Client: The target is a Rieske (2Fe-2S) protein from Bacteroidota, possibly just one domain of it: MYADNLQNWNLVFNSTAELKKSLIENKTGKRQIQDKWICFLFYNEKLYAFEEMCPHQQKSLLGAQCINGDIVCPFHQYKFNLQTGCGHDLSLQTYPIKKESDRYYIQLF

The starting nanobody is: QVQLQESGGGLVQAGGSLRLSCTASGRTFSHYAMGWFRQAPGKDREFVAAIMRNGRNTDNAGSVKGRFTISRDNAKNTVYLQMNSLKPEDTAVYYCAATLSNYLYDEEEYKYWGQGTQVTVSS

Backbone model:
Amino acid sequence: MYADNLQNWNLVFNSTAELKKSLIENKTGKRQIQDKWICFLFYNEKLYAFEEMCPHQQKSLLGAQCINGDIVCPFHQYKFNLQTGCGHDLSLQTYPIKKESDRYYIQLF
Amino acid sequence: QVQLQESGGGLVQAGGSLRLSCTASGRTFSHYAMGWFRQAPGKDREFVAAIMRNGRNTDNAGSVKGRFTISRDNAKNTVYLQMNSLKPEDTAVYYCAATLSNYLYDEEEYKYWGQGTQVTVSS
Repeated sequence: MYADNLQNWNLVFNSTAELKKSLIENKTGKRQIQDKWICFLFYNEKLYAFEEMCPHQQKSLLGAQCINGDIVCPFHQYKFNLQTGCGHDLSLQTYPIKKESDRYYIQLF
Repeated sequence: QVQLQESGGGLVQAGGSLRLSCTASGRTFSHYAMGWFRQAPGKDREFVAAIMRNGRNTDNAGSVKGRFTISRDNAKNTVYLQMNSLKPEDTAVYYCAATLSNYLYDEEEYKYWGQGTQVTVSS
């Protein structure tokens, strides 16, 4: 019996060029990975990944933008720190990212 | 500001085990992802292992996979590196580091670093 292996990396973009064709700068898009919808934001040359549903009232973060370092939910303007996901008394799940040979990977858990 | 202090290094025979600890000052430890890096004499510092702030996402460098396990205890502001099946090539100064970034492999993303602890593995 083996412990759960949390080191699984999922390829999400094959290049920065592909990423920039798929995402508009500072506008959250989404992709399905392992039956989960994951939101992606490309901002200042870095990719960010977080759960799709805002923890406030479970509204989609699709189309959300970063304003002053926070992801802003488009429905109720709740703010979550882009790096940590923390905001108000809530936490938005973020995911580790690895960029290797111009490919982008995300680690789910 | 975060200050990091490593401990637990020392001399061990090949095949042995050591557990490194890194204690952080301050109340914000739980906001940081934590990493271990190492530097052997005459070589560049290299990534060893990292753990996300949630304590569940981890990753290890390929050279230590299956032998080293990173963990954290947020109540004690401490991150650990359990090092098993040690080899002479694991000899290095081991550094603990902290980041707010989700890019855990990227050394340049880590803003706070400990002073390092020496691990020496004799053959």

Consultant: All structures and outcomes here are computed, with none measured by experiment.

Client: Numbering each chain sequentially, the first round is L100H+Y103G in the binder's CDR3. L100 rests on target Q83 and T84, while Y103 lies against target K46, L47 and I97 and hydrogen-bonds to the L47 backbone. How does it fare?

Consultant: It ranks far worse than the start, which remains the incumbent, our best design so far. No reliable pose emerges. Glycine removes a well-connected ring and histidine makes a greasy contact polar, so either could be responsible.

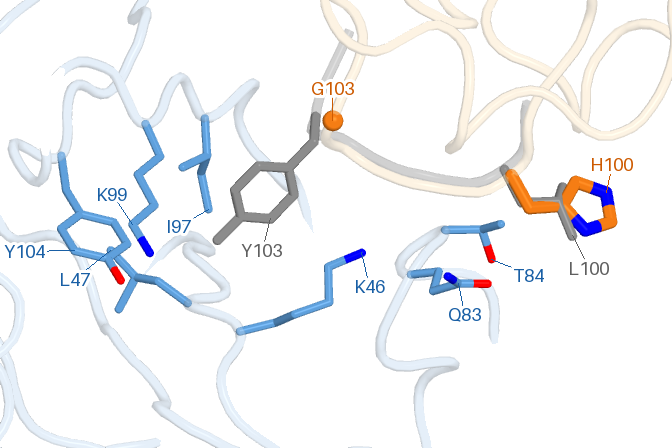
L100H+Y103G on the earlier pose, with old side chains gray, new ones orange and target residues, including K46, L47, Q83 and T84, blue. These views use one predicted model apiece and draw its polar contacts as dashes; only those that persist from model to model count as bonds in the text.

Client: What about R56K+S101A? R56, in CDR2, leans on target F109, and S101, in CDR3, only grazes target K46 and Q83.

Consultant: Far worse, with no dependable placement. Lysine keeps the charge but lacks arginine's flat end, which may suit an aromatic partner. The lost serine hydroxyl could matter too.

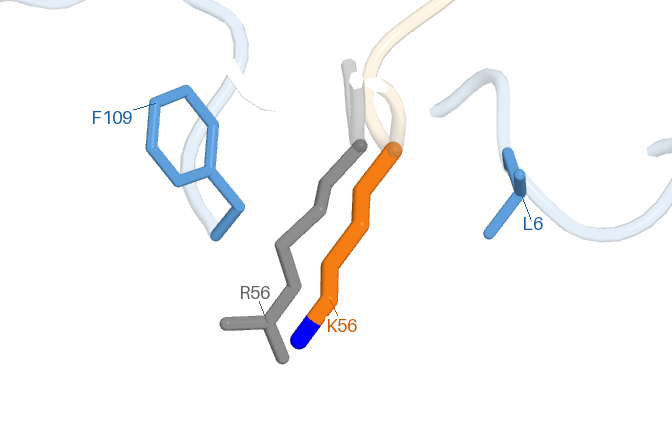
R56K beside target L6 and F109.

Client: R53L+D59N are both in CDR2. R53 touches target T84, and D59 sits against target W9 and hydrogen-bonds to it.

Consultant: The pair ranks far worse, and its binding mode is uncertain. Each replacement removes a charge, and asparagine may be a weaker acceptor for the tryptophan's NH.

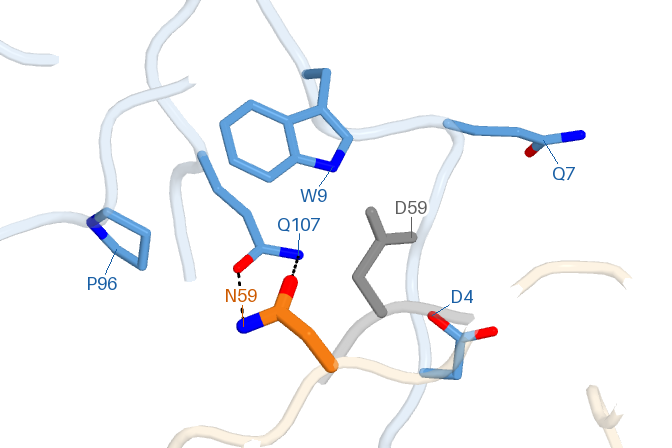
D59N near target Q7, W9 and Q107.

Client: And M52T+R53T? In CDR2, M52 covers target P96 next to R53's contact with target T84.

Consultant: That ranks far worse, without a convincing pose. Threonines may be too short to reach those surfaces.

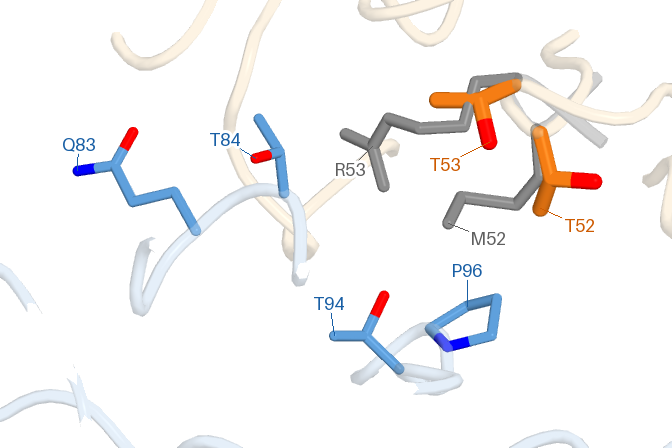
M52T+R53T with target T84, T94 and P96.

Client: Y103V+Y105L replaces the tyrosine at target K46, L47 and I97, and another CDR3 tyrosine lying on target K98.

Consultant: The ranking is far worse, and the complex cannot be modelled with confidence. Valine can supply neither the ring nor its hydrogen bond to target L47, though the leucine's share is unknown.

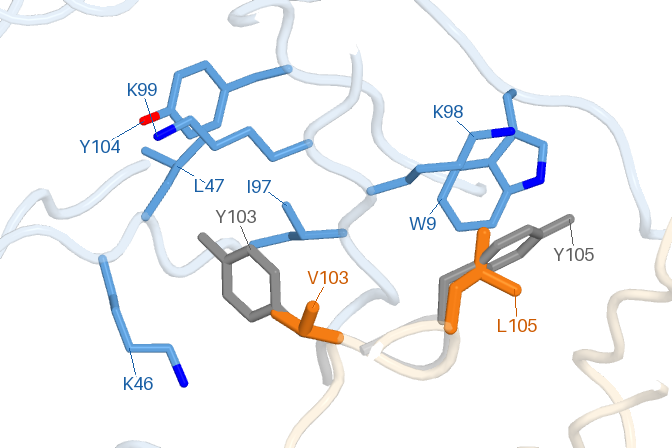
Y103V+Y105L on the earlier pose, near target L47, I97 and K98.

Client: Next is T58Y+L100I. The backbone of T58, in CDR2, hydrogen-bonds to target Q107, and L100 meets target Q83 and T84.

Consultant: This ranks better and becomes the incumbent. Y58 lies against target W9 and Q107, hydrogen-bonding to the latter, while I100 keeps leucine's partners. The pose shifts, bringing binder M52 onto target F109 and binder N102 onto target P96. Binder N57 loses its contact with target P96 and its bond to Q107, and binder D59 loses its bond to target W9. The added packing may outweigh those losses, but neither replacement can be credited alone.

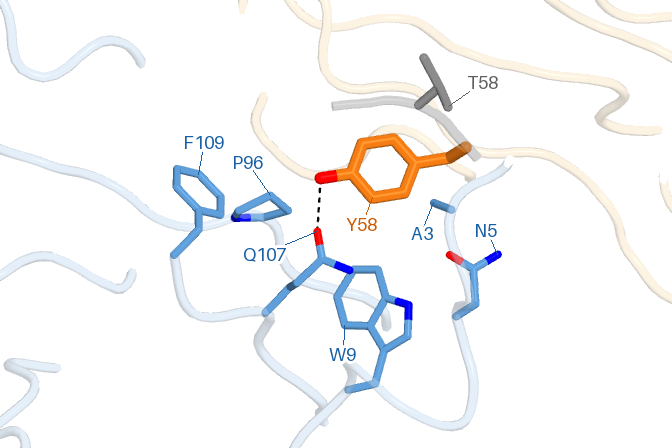
T58Y near target W9 and Q107, with the old binder laid onto the new pose.

Client: On that design, how does I100G+E109Y do? I100 touches target Q83 and T84, and E109, in CDR3, forms a salt bridge with target K46.

Consultant: It ranks far worse and has no trustworthy pose. Glycine gives up the packing and tyrosine the charge pairing, both plausible costs.

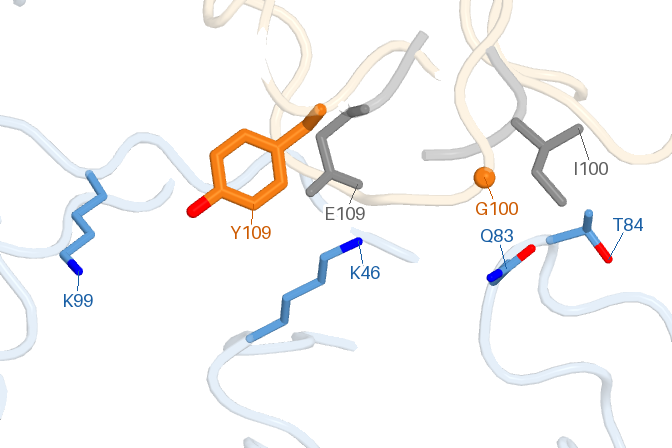
I100G+E109Y with target K46, Q83 and T84.

Client: Then R53T+I100N? R53 now only brushes target T84, while I100 sits against it and Q83.

Consultant: Far worse, with the placement unresolved. Position 100 may need a nonpolar side chain even beside polar residues, since these offer carbon surfaces too. However, R53T also features in an earlier losing pair.

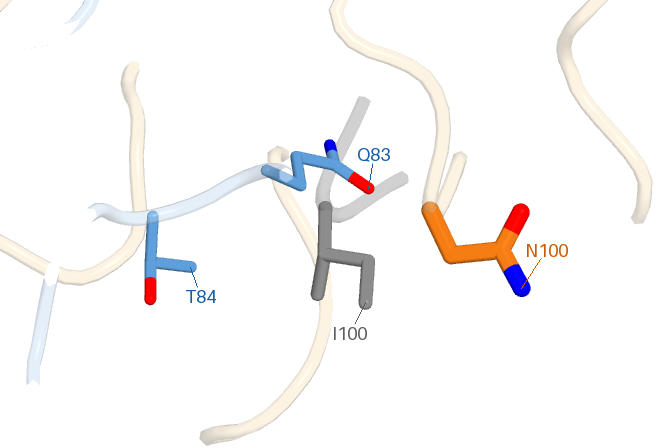
I100N beside target Q83 and T84.

Client: Consider S101L+Y103F. S101 hardly meets target K46 and Q83, and Y103 still bonds to the target's L47 backbone.

Consultant: The variant ranks far worse, and no clear pose forms. Phenylalanine keeps the ring but lacks the hydroxyl for that bond. Leucine might also crowd the loop.

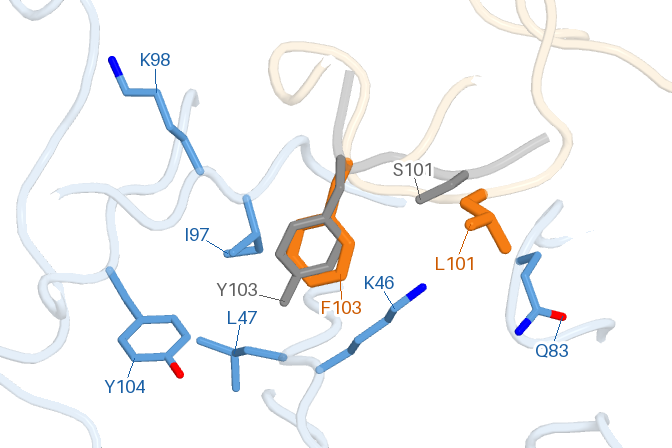
S101L+Y103F near target K46, L47, Q83 and I97.

Client: S101T+L104I changes that same serine and a CDR3 leucine that just skims target I97 in the incumbent.

Consultant: It ranks far worse, with no credible docking. Such light contacts do not explain it. Both new residues branch close to the backbone, which might disturb the loop's shape.

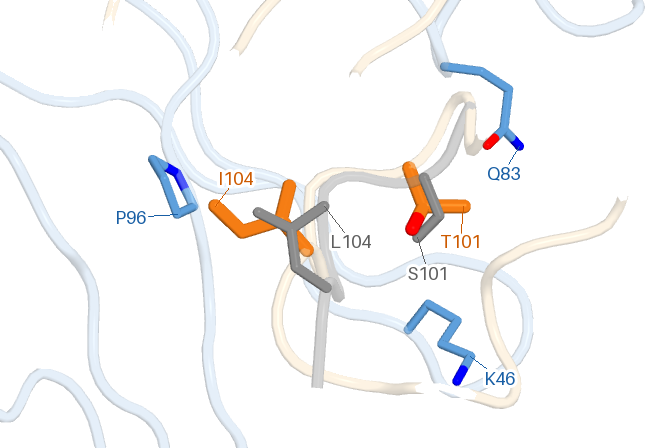
S101T+L104I with target K46, Q83 and P96.

Client: What of Y58V+N102M? Y58 contacts target W9 and Q107. N102, in CDR3, hydrogen-bonds to target T94 and the Q83 backbone, touches Y95 and P96, and pairs backbone to backbone with I97.

Consultant: This one ranks worse. V58 scarcely reaches the tyrosine's partners. M102 keeps the backbone pairing and packs against target Y48, A49, T94 and I97, and in the shifted pose binder R53 bonds to the target's T84 backbone. The new contacts probably fail to repay the loss of asparagine's side-chain bonds, the ring at 58, or both.

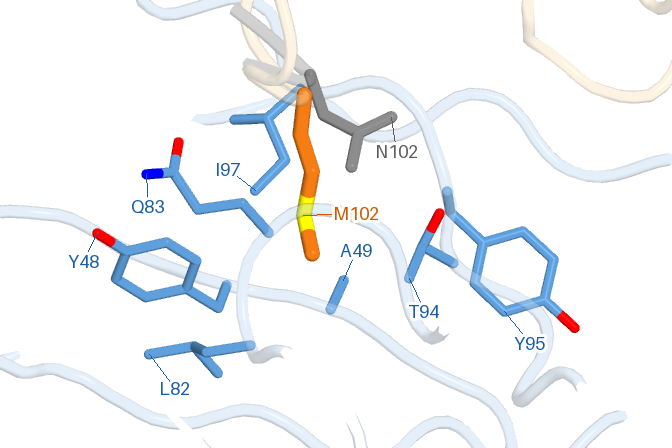
N102M among target Y48, A49, T94 and I97.

Client: Now Y58T+Y105L. Y58 lies on target W9 and Q107 and bonds to Q107, while Y105 touches target W9 and K98.

Consultant: It ranks better and takes over as the incumbent. The restored T58 bonds to target Q107 through its backbone, and L105 keeps both of the tyrosine's partners. As the pose moves, binder R53 bonds to target T94, and binder N57 regains target P96 and its bond to Q107. Binder M52 leaves target F109, and binder N102 leaves target P96.

The recovered hydrogen bonding may help, though the replacements cannot be separated. Leucine's success here also points to Y103V as the likelier problem in round five.

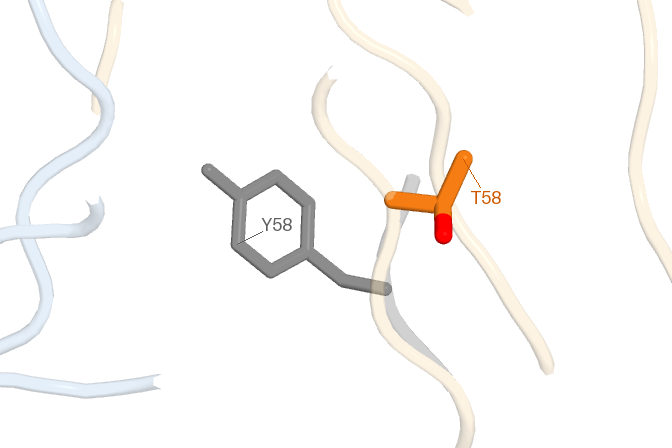
Y58T with the old binder laid onto the new pose and no target residue close enough to draw.

Client: From there, I100V+Y103W? I100 rests on target Q83 and T84, and Y103 on target K46, L47 and I97, with its bond to L47.

Consultant: The result ranks worse. V100 keeps the same partners. W103 retains the tyrosine's contacts, including the bond, and extends to the target's K98, K99 and Y104, while binder D106 gains a salt bridge with target K46. The contacts do not explain the decline. Still, tryptophan keeps a pose, suggesting that this site accepts a ring bearing a hydrogen-bond donor.

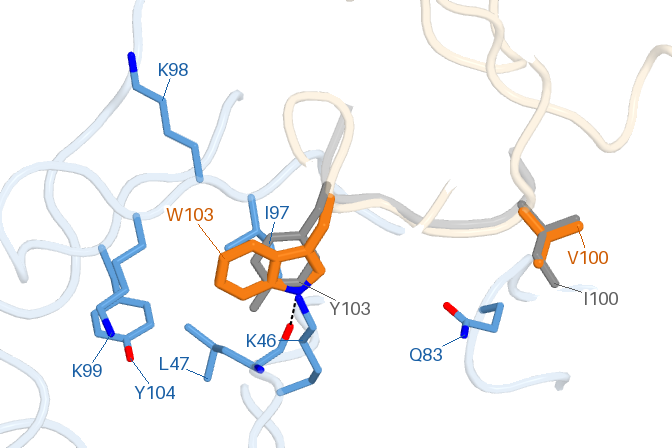
I100V+Y103W near target K46, L47, Q83 and K98.

Client: How about N57G+L104A? N57, in CDR2, touches target P96, Q107 and F109 and bonds to Q107 and the L108 backbone. L104 now rests on target P96.

Consultant: The ranking is far worse, and the pose is uncertain. Trimming both side chains probably uncovers the target's proline and removes asparagine's polar anchoring.

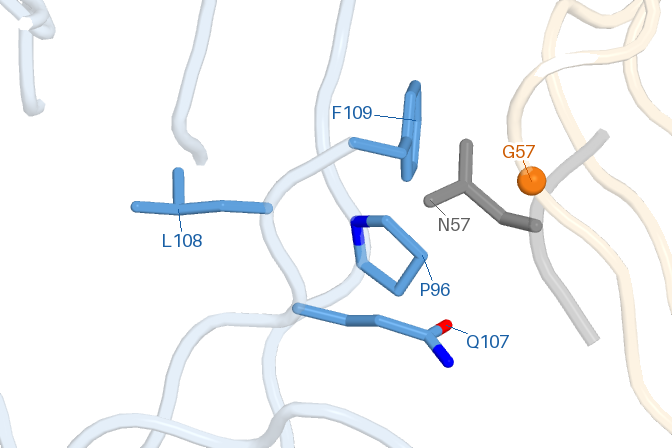
N57G beside target P96, Q107, L108 and F109.

Client: D59P+Y103R alters the aspartate bonded to target W9 and the tyrosine bonded to target L47.

Consultant: It ranks far worse, with no secure placement. Proline cannot replace the side-chain bond, and arginine would bring positive charge close to the target's lysines, so both are suspect.

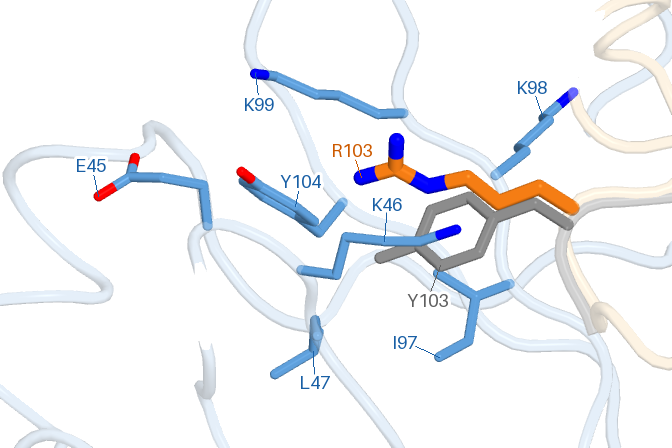
Y103R on the earlier pose, near target K46, L47, K98 and K99.

Client: And R56Y+Y103F? R56 lies on target F109, and Y103 holds its place against target K46, L47 and I97.

Consultant: Far worse, lacking a reliable pose. Y103F has now lost with different partners, which strengthens the case for the hydroxyl without isolating it, since R56Y could be harmful too.

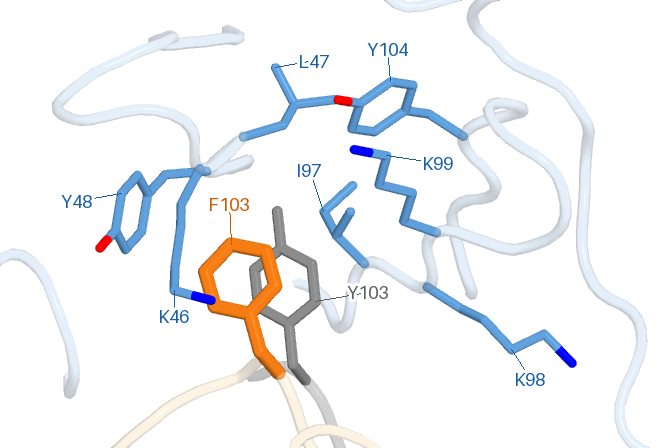
Y103F beside target K46, L47 and I97.

Client: Y103K+L104P changes the tyrosine at target L47 and the neighbouring leucine on target P96.

Consultant: This ranks far worse, and no convincing complex appears. Lysine offers a donor but no ring, and may be repelled by target K46. Proline could also distort CDR3.

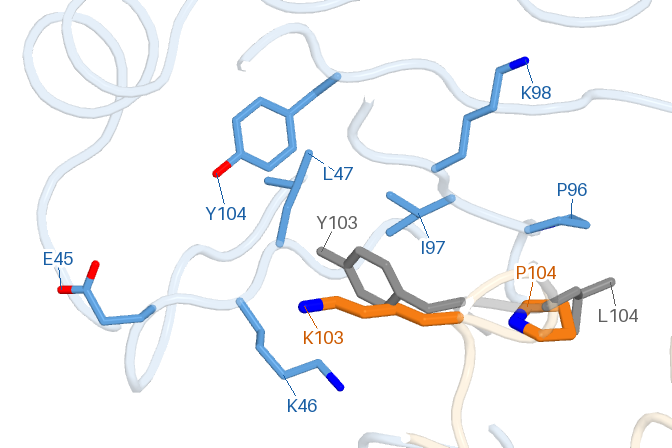
Y103K+L104P on the earlier pose, near target K46, L47 and P96.

Client: What happens with L104Y+L105Y? L104 touches target P96, and L105 touches target W9 and K98.

Consultant: It ranks worse. Binder Y104 contacts target W9 and P96 and bonds to Q107, while Y105 keeps leucine's partners. The pose shifts, returning binder N102 to target P96. Binder R53 loses its bond to target T94, and binder N57 loses target P96 and its bond to Q107. The larger rings may push CDR2 out of its preferred position.

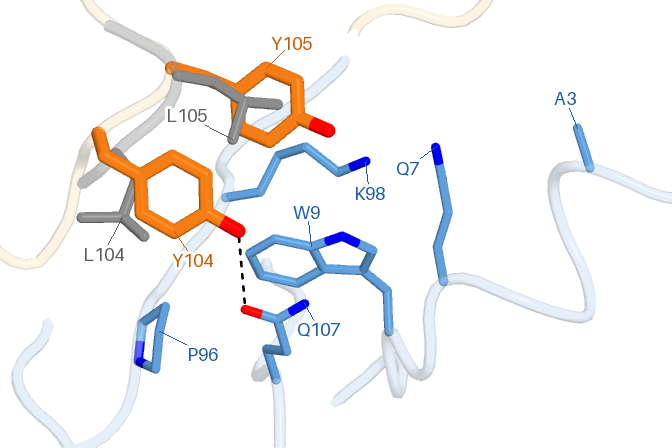
L104Y+L105Y with target W9, P96, K98 and Q107.

Client: Which design is best overall?

Consultant: The incumbent from round twelve, which carries L100I+Y105L, ranks far better than the start and has a confidently predicted interface: QVQLQESGGGLVQAGGSLRLSCTASGRTFSHYAMGWFRQAPGKDREFVAAIMRNGRNTDNAGSVKGRFTISRDNAKNTVYLQMNSLKPEDTAVYYCAATISNYLLDEEEYKYWGQGTQVTVSS

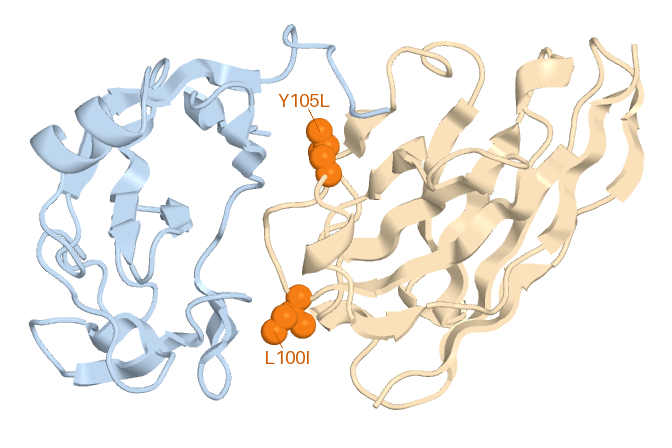
The whole final complex, with the target pale blue, the binder pale orange and side chains that differ from the start as orange spheres.

Client: So what does this target want from a binder?

Consultant: In CDR3, the predictions favor tyrosine at 103, presenting a ring and a donor to target L47, and asparagine at 102, bonding to target Q83 and T94 while its backbone pairs with I97. They favor medium-sized nonpolar side chains nearby: I100 on target Q83 and T84, L104 on target P96, and L105 on target W9 and K98. Binder E109 supplies a negative charge for target K46.

In CDR2, they favor keeping the starting residues. M52 and R56 cover target P96 and F109, respectively, while R53 bonds to target T94, N57 and the T58 backbone to target Q107, and D59 to target W9.

Every replacement comes in a pair, so individual preferences remain inferences. With that caution, the predictions argue against polar residues or glycine at 100, losing the ring or donor at 103, changing S101, and adding bulk that displaces N57. Extra contacts alone do not ensure a better ranking.